# Antibody Fv variants against an Anaerostipes HPr domain-containing protein

The target is an HPr domain-containing protein from Anaerostipes.

Target sequence: MCEVQLMLNSIKKVNDFINIIKEYDGDFYIISGSYLLDAASVMDLFSLNLNEPILLAFQIPEQRYEILERLEPFLFSPS

Starting Fv, numbered sequentially along each chain: VH: EVQLVQSGAEVKKPGSSVKVSCKASGGTFTDYDISWVRQAPGQGLEWMGVIDPEDGKTNYAQKFQGRVTITADESTSTAYMELSSLRSEDTAVYYCAREDKDTYELDYWGQGTLVTVSS VL: NFMLTQPHSVSESPGKTVTISCTRSSGNIIVAGIQWYQQRPGSAPTTVIYEFTKRPSGVPDRFSGSIDSSSNSASLTISGLKTEDEADYYCQSVRVRVKALVFGGGTKLTVL

The two are predicted to dock like this:
């Protein structure tokens, strides 16, 4: 399971993020407390406070670093 | 037990070629990539290239592009690295290593093959 | 594209703790994994850490890995130093688009 914090604090970022993950055959989740949300669901994403980092989880063997590199614009990096 | 066994040391003249073999055992040959890494005396590790034995696709470091050829024979579970147009600076220990397709870890290494290039 | 930079050498006394850094020159370090290899003289390298923090079976838990996002670096930490830890240490990542491995320049650890 690959877990990474994202900042999706604009409509453009949400749309761009969804378009990227839709290219891959696998499940992408947002971990929010005890809940797992569908990361490809616009409705689920906008139910969150997107001014804060969110935790993405996925497991797609052999493609995870390819995916992470494409998600670099959305990565939350404290500094 | 996973094991990579390489061919023996070689002494070569400038301008010639060398072909090093790497026989894998104790695992499924096509489930992993095979990377080749060299180390000149007193120097660090230098990646040369990789092959996916399942489909034969290769990727080479730009420095070696045009001089290196990596092949694999699934039927013998053996990978090969051929380096042409040898120079004295190609004197090094050449390693093969099994590469995890997901993590890119080199989890098992061959014992190394010393190639000496001298006139 | 990116390079991995390590200190050329580090030294510390038996029983103490040493940390070896691996800094990525461009792009976020977390988008590709970091492995750490130990190489004793005359031997092939062996993995001590993979995927930033994971230890292979048989590697003592005094070897640990970490990430520092603010400096775009990964670190190998060896606590309870033993003379047998004296070796060269390499970090490694990958340029994923071209499937090309990248090694750091290596760090010579001296235990005195």
């Amino acid at each position: 399971m690959c877990e990474v914090q994202l900042m999706l604090n604009s409509i453009k970022k949400v749309n761009d993020f969804i378009n990227i993950i839709k290219e891959y055959d696998g499940d992408f989740y947002i971990i929010s407390g005890s809940y797992l949300l569908d990361a490809a669901s616009v409705m689920d994403l906008f139910s969150l406070n997107l001014n804060e980092p969110i935790l993405l989880a996925f497991q797609i063997p052999e493609q995870r670093y390819e995916i992470l590199e494409r998600l670099e614009p959305f990565l939350f990096s404290p500094s | 037990e996973v094991q990579l066994v390489q061919s023996g040391a070689e002494v070569k003249k400038p301008g010639s070629s060398v072909k090093v073999s790497c026989k894998a055992s104790g695992g499924t040959f096509t489930d992993y990539d095979i990377s080749w890494v060299r180390q000149a005396p007193g120097q660090g590790l230098e990646w040369m290239g990789v092959i996916d034995p399942e489909d034969g696709k290769t990727n080479y470091a730009q420095k070696f592009q045009g001089r290196v050829t990596i092949t694999a024979d699934e039927s013998t579970s053996t990978a090969y690295m051929e380096l042409s147009s040898l120079r004295s600076e190609d004197t090094a220990v050449y390693y093969c290593a099994r590469e995890d397709k997901d993590t890119y870890e080199l989890d098992y290494w061959g014992q190394g093959t010393l190639v000496t290039v001298s006139s | 594209n990116f390079m991995l930079t390590q200190p050329h050498s580090v030294s510390e006394s038996p029983g103490k703790t040493v940390t070896i850094s691996c800094t990525r020159s461009s792009g976020n370090i977390i988008v590709a994994g970091i492995q750490w290899y130990q190489q004793r003289p005359g031997s092939a390298p062996t993995t001590v850490i993979y995927e930033f923090t994971k230890r292979p079976s048989g590697v003592p838990d005094r070897f640990s890995g970490s990430i520092d996002s603010s400096s775009n670096s990964a670190s190998l930490t060896i606590s309870g130093l033993k003379t047998e830890d004296e070796a060269d240490y390499y970090c490694q990542s990958v340029r994923v688009r071209v499937k090309a491995l990248v090694f750091g320049g290596g760090t010579k650890l001296t235990v005195l």

All structures and binding outcomes here are computed predictions, with no experimental measurement behind them.

## Design 1: light-chain Gly33→Pro

Proline replaces light-chain Gly33 in CDR-L1, whose backbone hydrogen-bonds to target Tyr65. Predicted binding is stronger than at the start, and this becomes the working design.

Proline trades the hydrogen bond for packing against Tyr65. Elsewhere, heavy-chain Asp102 loses its salt bridge to target Arg64 and sits near the like charge of target Glu62. The compact ring probably outweighs these costs by adding nonpolar contact and stiffening the loop.

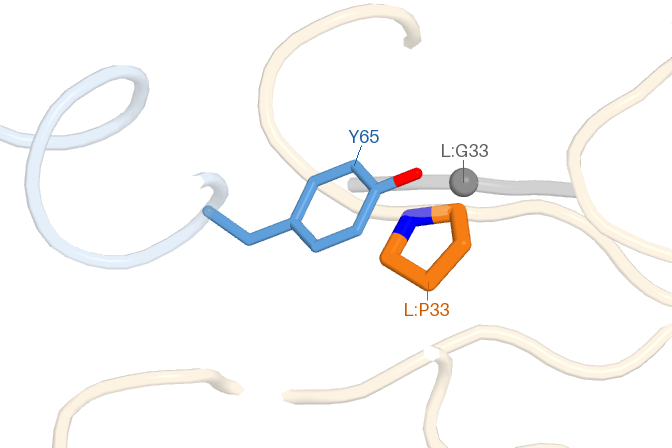
Light-chain Gly33→Pro beside target Tyr65, with the old residue gray, the new one orange and the target blue. In every panel, a dashed line is a polar contact in that particular model; the text goes by what most predictions agree on, which may be fewer bonds.

## Design 2: light-chain Glu51→Tyr

Light-chain Glu51 in CDR-L2 forms a salt bridge with target Arg64 and a hydrogen bond with target Tyr65. Changing it to tyrosine gives a large predicted loss, so glutamate stays.

The complex cannot be modelled reliably. A bulky, neutral ring cannot supply the salt bridge and may also crowd the site.

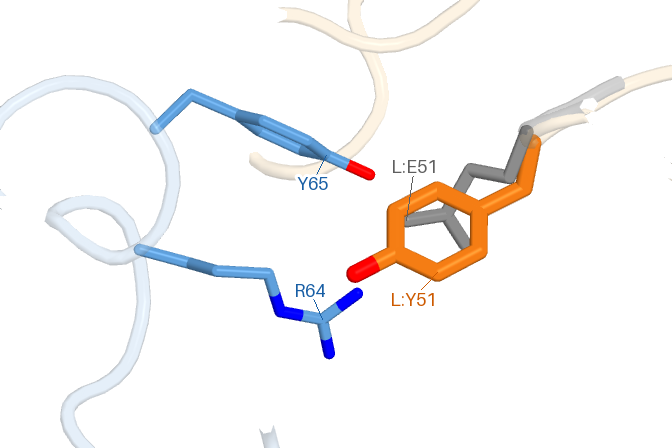
Light-chain Glu51→Tyr overlaid on the working design's pose, with target Arg64 and Tyr65.

## Design 3: light-chain Pro33→Trp

Light-chain Pro33, which rests against target Tyr65, becomes tryptophan. The edit is predicted to weaken binding greatly and is dropped.

No dependable binding arrangement emerges. A site that accommodates glycine or proline probably lacks room for an indole ring.

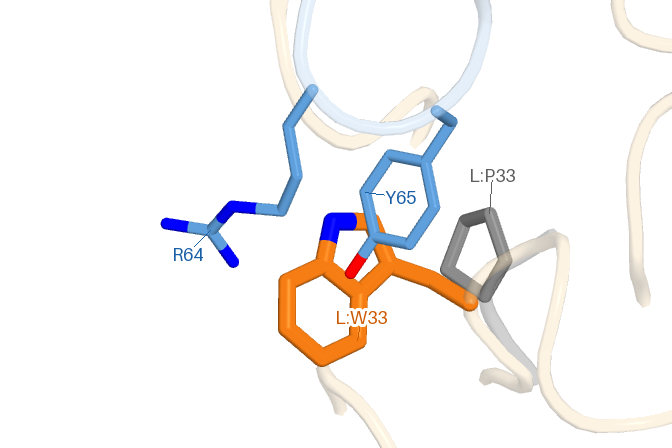
Light-chain Pro33→Trp overlaid on the working design's pose, with target Arg64 and Tyr65.

## Design 4: light-chain Val31→His

Histidine replaces light-chain Val31, a CDR-L1 residue lying against Leu68, Glu69 and Glu72 on the target helix. The predicted effect is negative, and valine is retained.

Histidine keeps the glutamate contacts but loses Leu68, and light-chain Asn28 loses its backbone hydrogen bond to target Glu72. A restored salt bridge between heavy-chain Asp102 and target Arg64 does not compensate. Small, nonpolar valine probably fits the leucine surface better than a polar ring does.

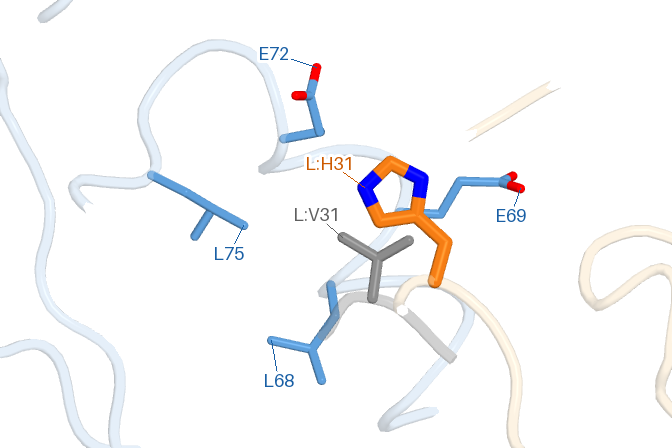
Light-chain Val31→His with target Leu68, Glu69, Glu72 and Leu75.

## Design 5: light-chain Glu51→His

Light-chain Glu51, the partner of target Arg64 and Tyr65, becomes histidine. Predicted binding is weaker, leaving the working design unchanged.

Histidine hydrogen-bonds to and packs against both residues, but the salt bridge from this position is gone. Heavy-chain Asp102 pairs with Arg64 instead, and light-chain Phe52 meets Tyr65. The result suggests that these contacts do not replace a negative charge at position 51.

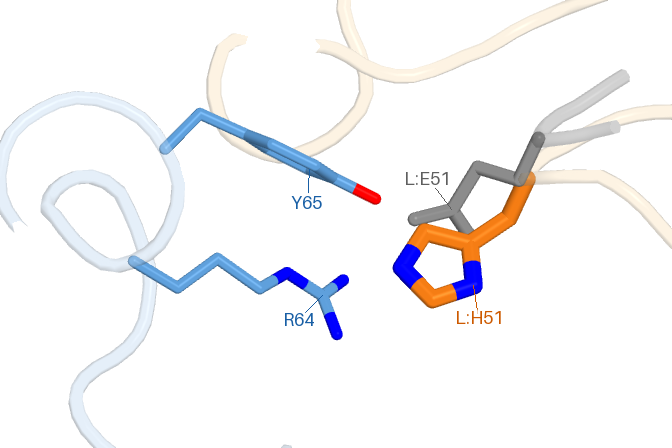
Light-chain Glu51→His with target Arg64 and Tyr65.

## Design 6: light-chain Pro33→Lys

Lysine takes the place of light-chain Pro33, which contacts target Tyr65. The edit is predicted to be strongly deleterious, and proline remains.

The Fv's placement on the target becomes uncertain. Lysine is probably too long for the site, and it may bring a positive charge close to target Arg64.

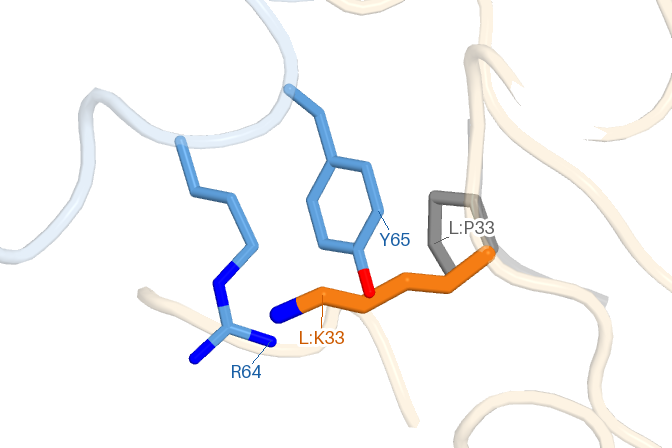
Light-chain Pro33→Lys overlaid on the working design's pose, with target Arg64 and Tyr65.

## Design 7: light-chain Val96→Ala

Light-chain Val96 in CDR-L3 touches target Tyr65 and Glu66. Shortening it to alanine gives a large predicted gain, and the edit joins the working design.

Alanine still touches Tyr65, and its backbone now hydrogen-bonds to target Glu69. Neighbouring light-chain Arg97 gains packing against target Glu66 and Glu69, although it also approaches the like charge of target Arg70. The smaller side chain probably lets the loop settle closer to the helix.

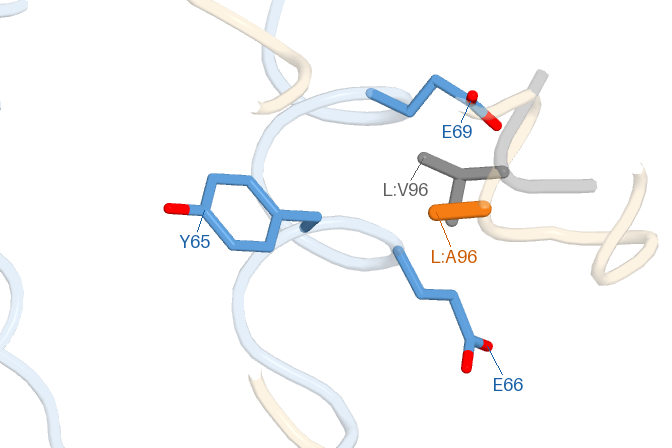
Light-chain Val96→Ala with target Tyr65, Glu66 and Glu69.

## Design 8: light-chain Ala96→Met

Methionine replaces light-chain Ala96, which touches target Tyr65 and bonds through its backbone to target Glu69. Predicted binding is much weaker, so alanine is kept.

Methionine contacts target Tyr65, Glu66 and Glu69, but the backbone hydrogen bond disappears. Light-chain Arg97 loses its packing against both glutamates, and heavy-chain Tyr104 loses contact with Tyr65. As with valine, extra bulk appears to hold the loop away from the target.

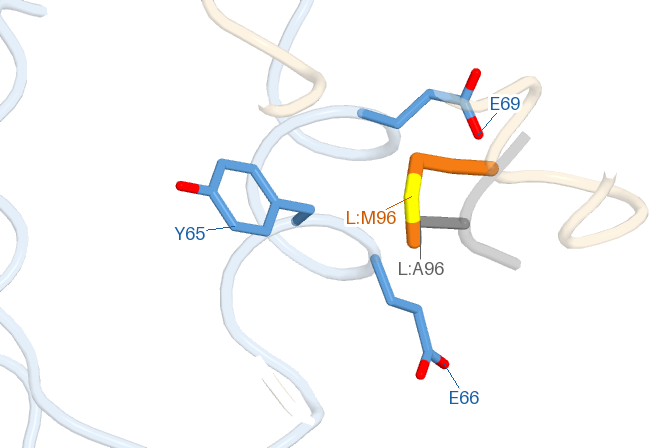
Light-chain Ala96→Met with target Tyr65, Glu66 and Glu69.

## Design 9: light-chain Glu51→Tyr with Ala96 in place

Tyrosine again replaces light-chain Glu51, which still pairs with target Arg64 and hydrogen-bonds to target Tyr65. The predicted effect is strongly negative, and the edit is not carried forward.

Modelling again yields no reliable complex. The improved CDR-L3 apparently cannot offset the missing charge pair and added bulk.

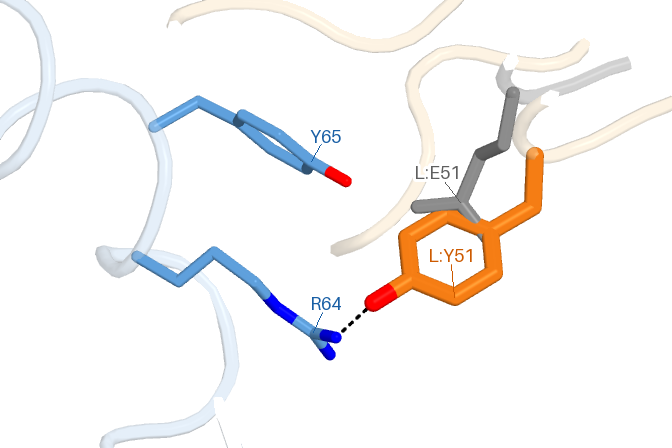
Light-chain Glu51→Tyr with target Arg64 and Tyr65.

## Design 10: light-chain Asn28→His and Ala32→Gly

In CDR-L1, light-chain Asn28 becomes histidine and Ala32 becomes glycine. Asn28 lies against target Glu72 and Leu75, with a backbone hydrogen bond to Glu72, while Ala32 only grazes target Tyr65. Together the edits are predicted to strengthen binding, and both enter the working design.

His28 preserves the asparagine's contacts and adds a hydrogen bond to target Ser77. Gly32 remains in marginal contact with Tyr65, against which light-chain Glu51 now packs. Histidine's reach or glycine's backbone freedom could be responsible, but neither edit is tested alone.

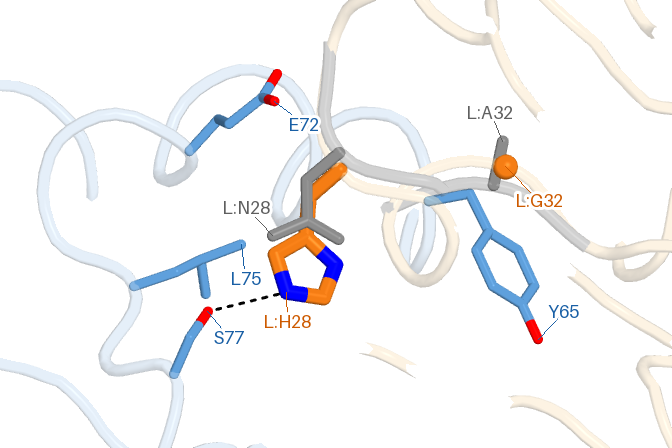
Light-chain Asn28→His and Ala32→Gly with target Tyr65, Glu72, Leu75 and Ser77.

## Design 11: light-chain Val98→Ile

Light-chain Val98 in CDR-L3 makes no persistent contact with the target. Its change to isoleucine is predicted to be about neutral and is not adopted.

Isoleucine likewise finds no lasting partner, which probably explains why the extra carbon matters little.

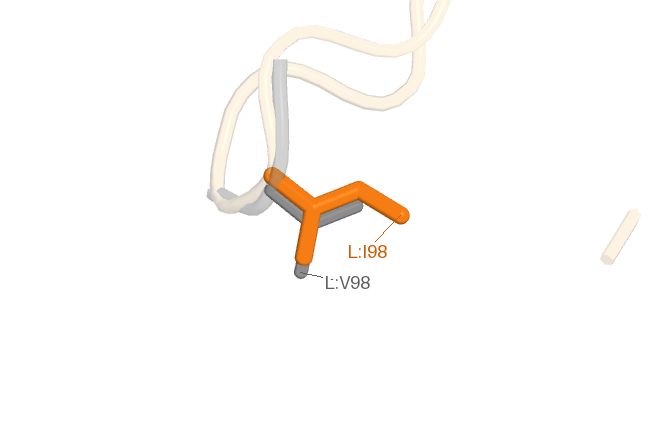
Light-chain Val98→Ile, with no target residue near enough to draw.

## Design 12: heavy-chain Lys101→Arg

Arginine replaces heavy-chain Lys101 in CDR-H3, which lies against Glu62 in a target loop. Predicted binding is essentially unchanged, and lysine stays.

Arginine makes the same contact. Both side chains are long and positively charged, so they seem interchangeable beside this acidic residue.

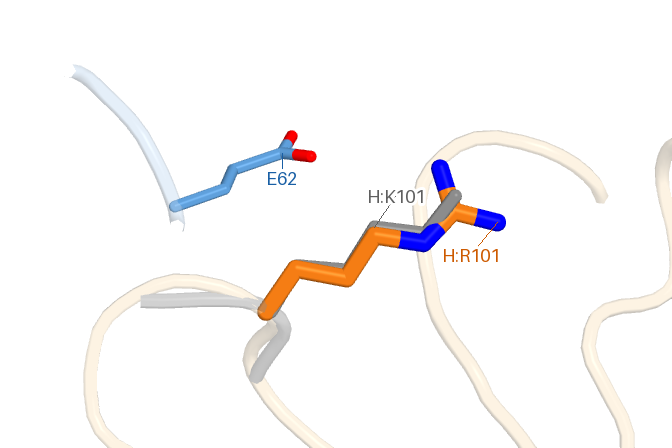
Heavy-chain Lys101→Arg with target Glu62.

## Design 13: light-chain His28→Thr and Val31→Tyr

Light-chain His28, which contacts target Glu72, Leu75 and Ser77, becomes threonine. Light-chain Val31, which touches target Leu68, Glu69 and Glu72, becomes tyrosine. The pair produces a large predicted loss, and neither edit is kept.

Thr28 hydrogen-bonds to Glu72 but no longer reaches Leu75 or Ser77. Tyr31 retains valine's contacts and extends to Leu75, which light-chain Ile30 ceases to touch. Light-chain Arg97 also loses its packing against target Glu66. Threonine may be too short, or tyrosine may displace its neighbours; their effects cannot be separated here.

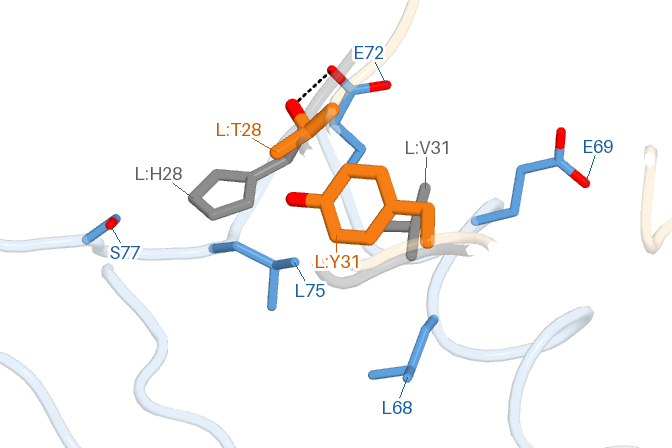
Light-chain His28→Thr and Val31→Tyr with target Leu68, Glu69, Glu72, Leu75 and Ser77.

## Design 14: heavy-chain Lys101→Tyr

Heavy-chain Lys101, in contact with target Glu62, becomes tyrosine. The edit is predicted to be deleterious, so the working design stands.

Tyrosine maintains the contact, while heavy-chain Asp102 now touches target Pro61 and lies near the like charge of Glu62. Since arginine is tolerated, a positive charge at position 101 probably helps between these acidic groups.

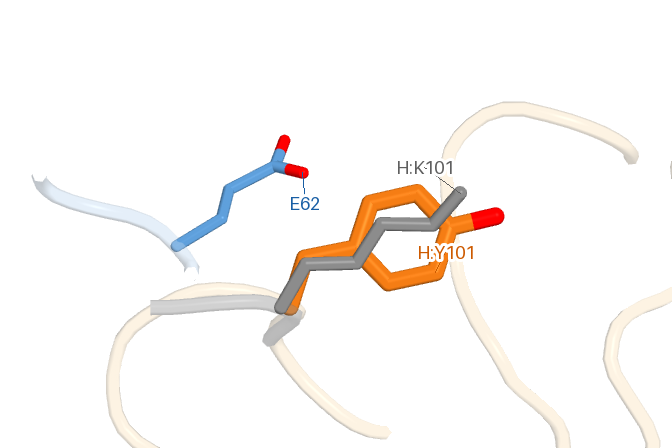
Heavy-chain Lys101→Tyr with target Glu62.

## Design 15: light-chain Pro33→Leu and Arg97→Asp

Leucine replaces light-chain Pro33, which rests against target Tyr65, and aspartate replaces light-chain Arg97. That arginine contacts target Glu66, Glu69 and the like-charged Arg70, and its backbone hydrogen-bonds to Glu69. Predicted binding is far weaker, and both edits are discarded.

No trustworthy pose is available to show new contacts. Leucine may crowd position 33, aspartate may be repelled by the target glutamates, or both may contribute.

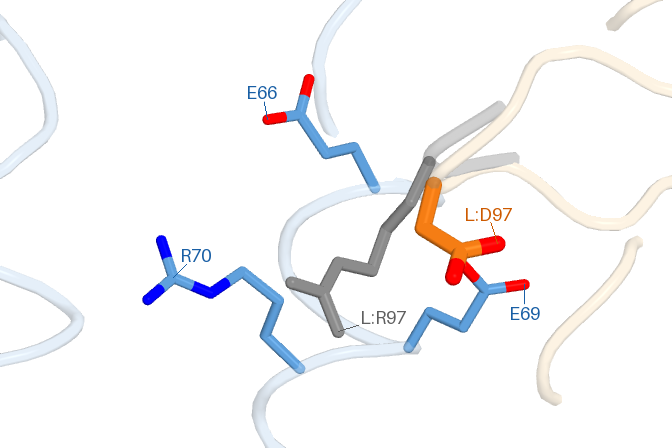
Light-chain Arg97→Asp overlaid on the working design's pose, with target Glu66, Glu69 and Arg70.

## Final design and target preferences

Design 10 is the best overall, with much stronger predicted binding than the starting Fv. It carries light-chain Asn28→His, Ala32→Gly, Gly33→Pro and Val96→Ala, and its interface is modelled with confidence.

Final sequence: VH: EVQLVQSGAEVKKPGSSVKVSCKASGGTFTDYDISWVRQAPGQGLEWMGVIDPEDGKTNYAQKFQGRVTITADESTSTAYMELSSLRSEDTAVYYCAREDKDTYELDYWGQGTLVTVSS VL: NFMLTQPHSVSESPGKTVTISCTRSSGHIIVGPIQWYQQRPGSAPTTVIYEFTKRPSGVPDRFSGSIDSSSNSASLTISGLKTEDEADYYCQSVRARVKALVFGGGTKLTVL

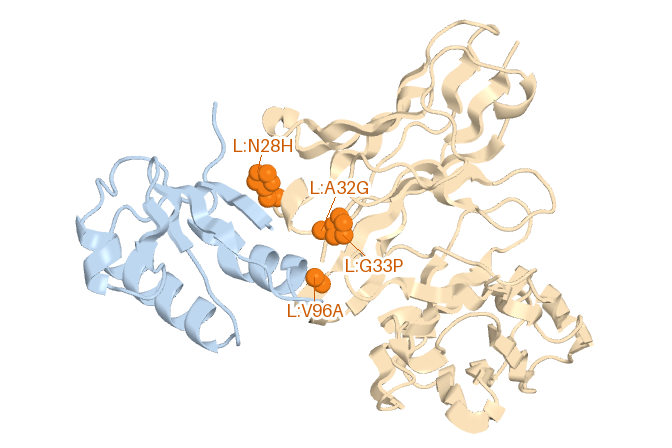
The final complex, with the target pale blue, the Fv pale orange and side chains that differ from the start shown as orange spheres.

The predictions favor a close fit of the light-chain loops along the target helix from Arg64 to Glu72. Target Tyr65 is central, surrounded by light-chain Pro33, Glu51, Phe52 and Ala96 and heavy-chain Tyr104. Compact light-chain residues fare best here: valine at 31, proline at 33 and alanine at 96. Light-chain His28, which reaches target Ser77, and Gly32 are favored as a pair.

The predictions also favor complementary charge: light-chain Glu51 opposite target Arg64, and lysine or arginine at heavy-chain 101 beside target Glu62. Light-chain Arg97 plausibly suits target Glu66 and Glu69, although no design isolates its role. They argue against bulky side chains at light-chain 31, 33 and 96, and against removing the charge at light-chain 51 or heavy-chain 101, even when the replacement keeps or adds contacts.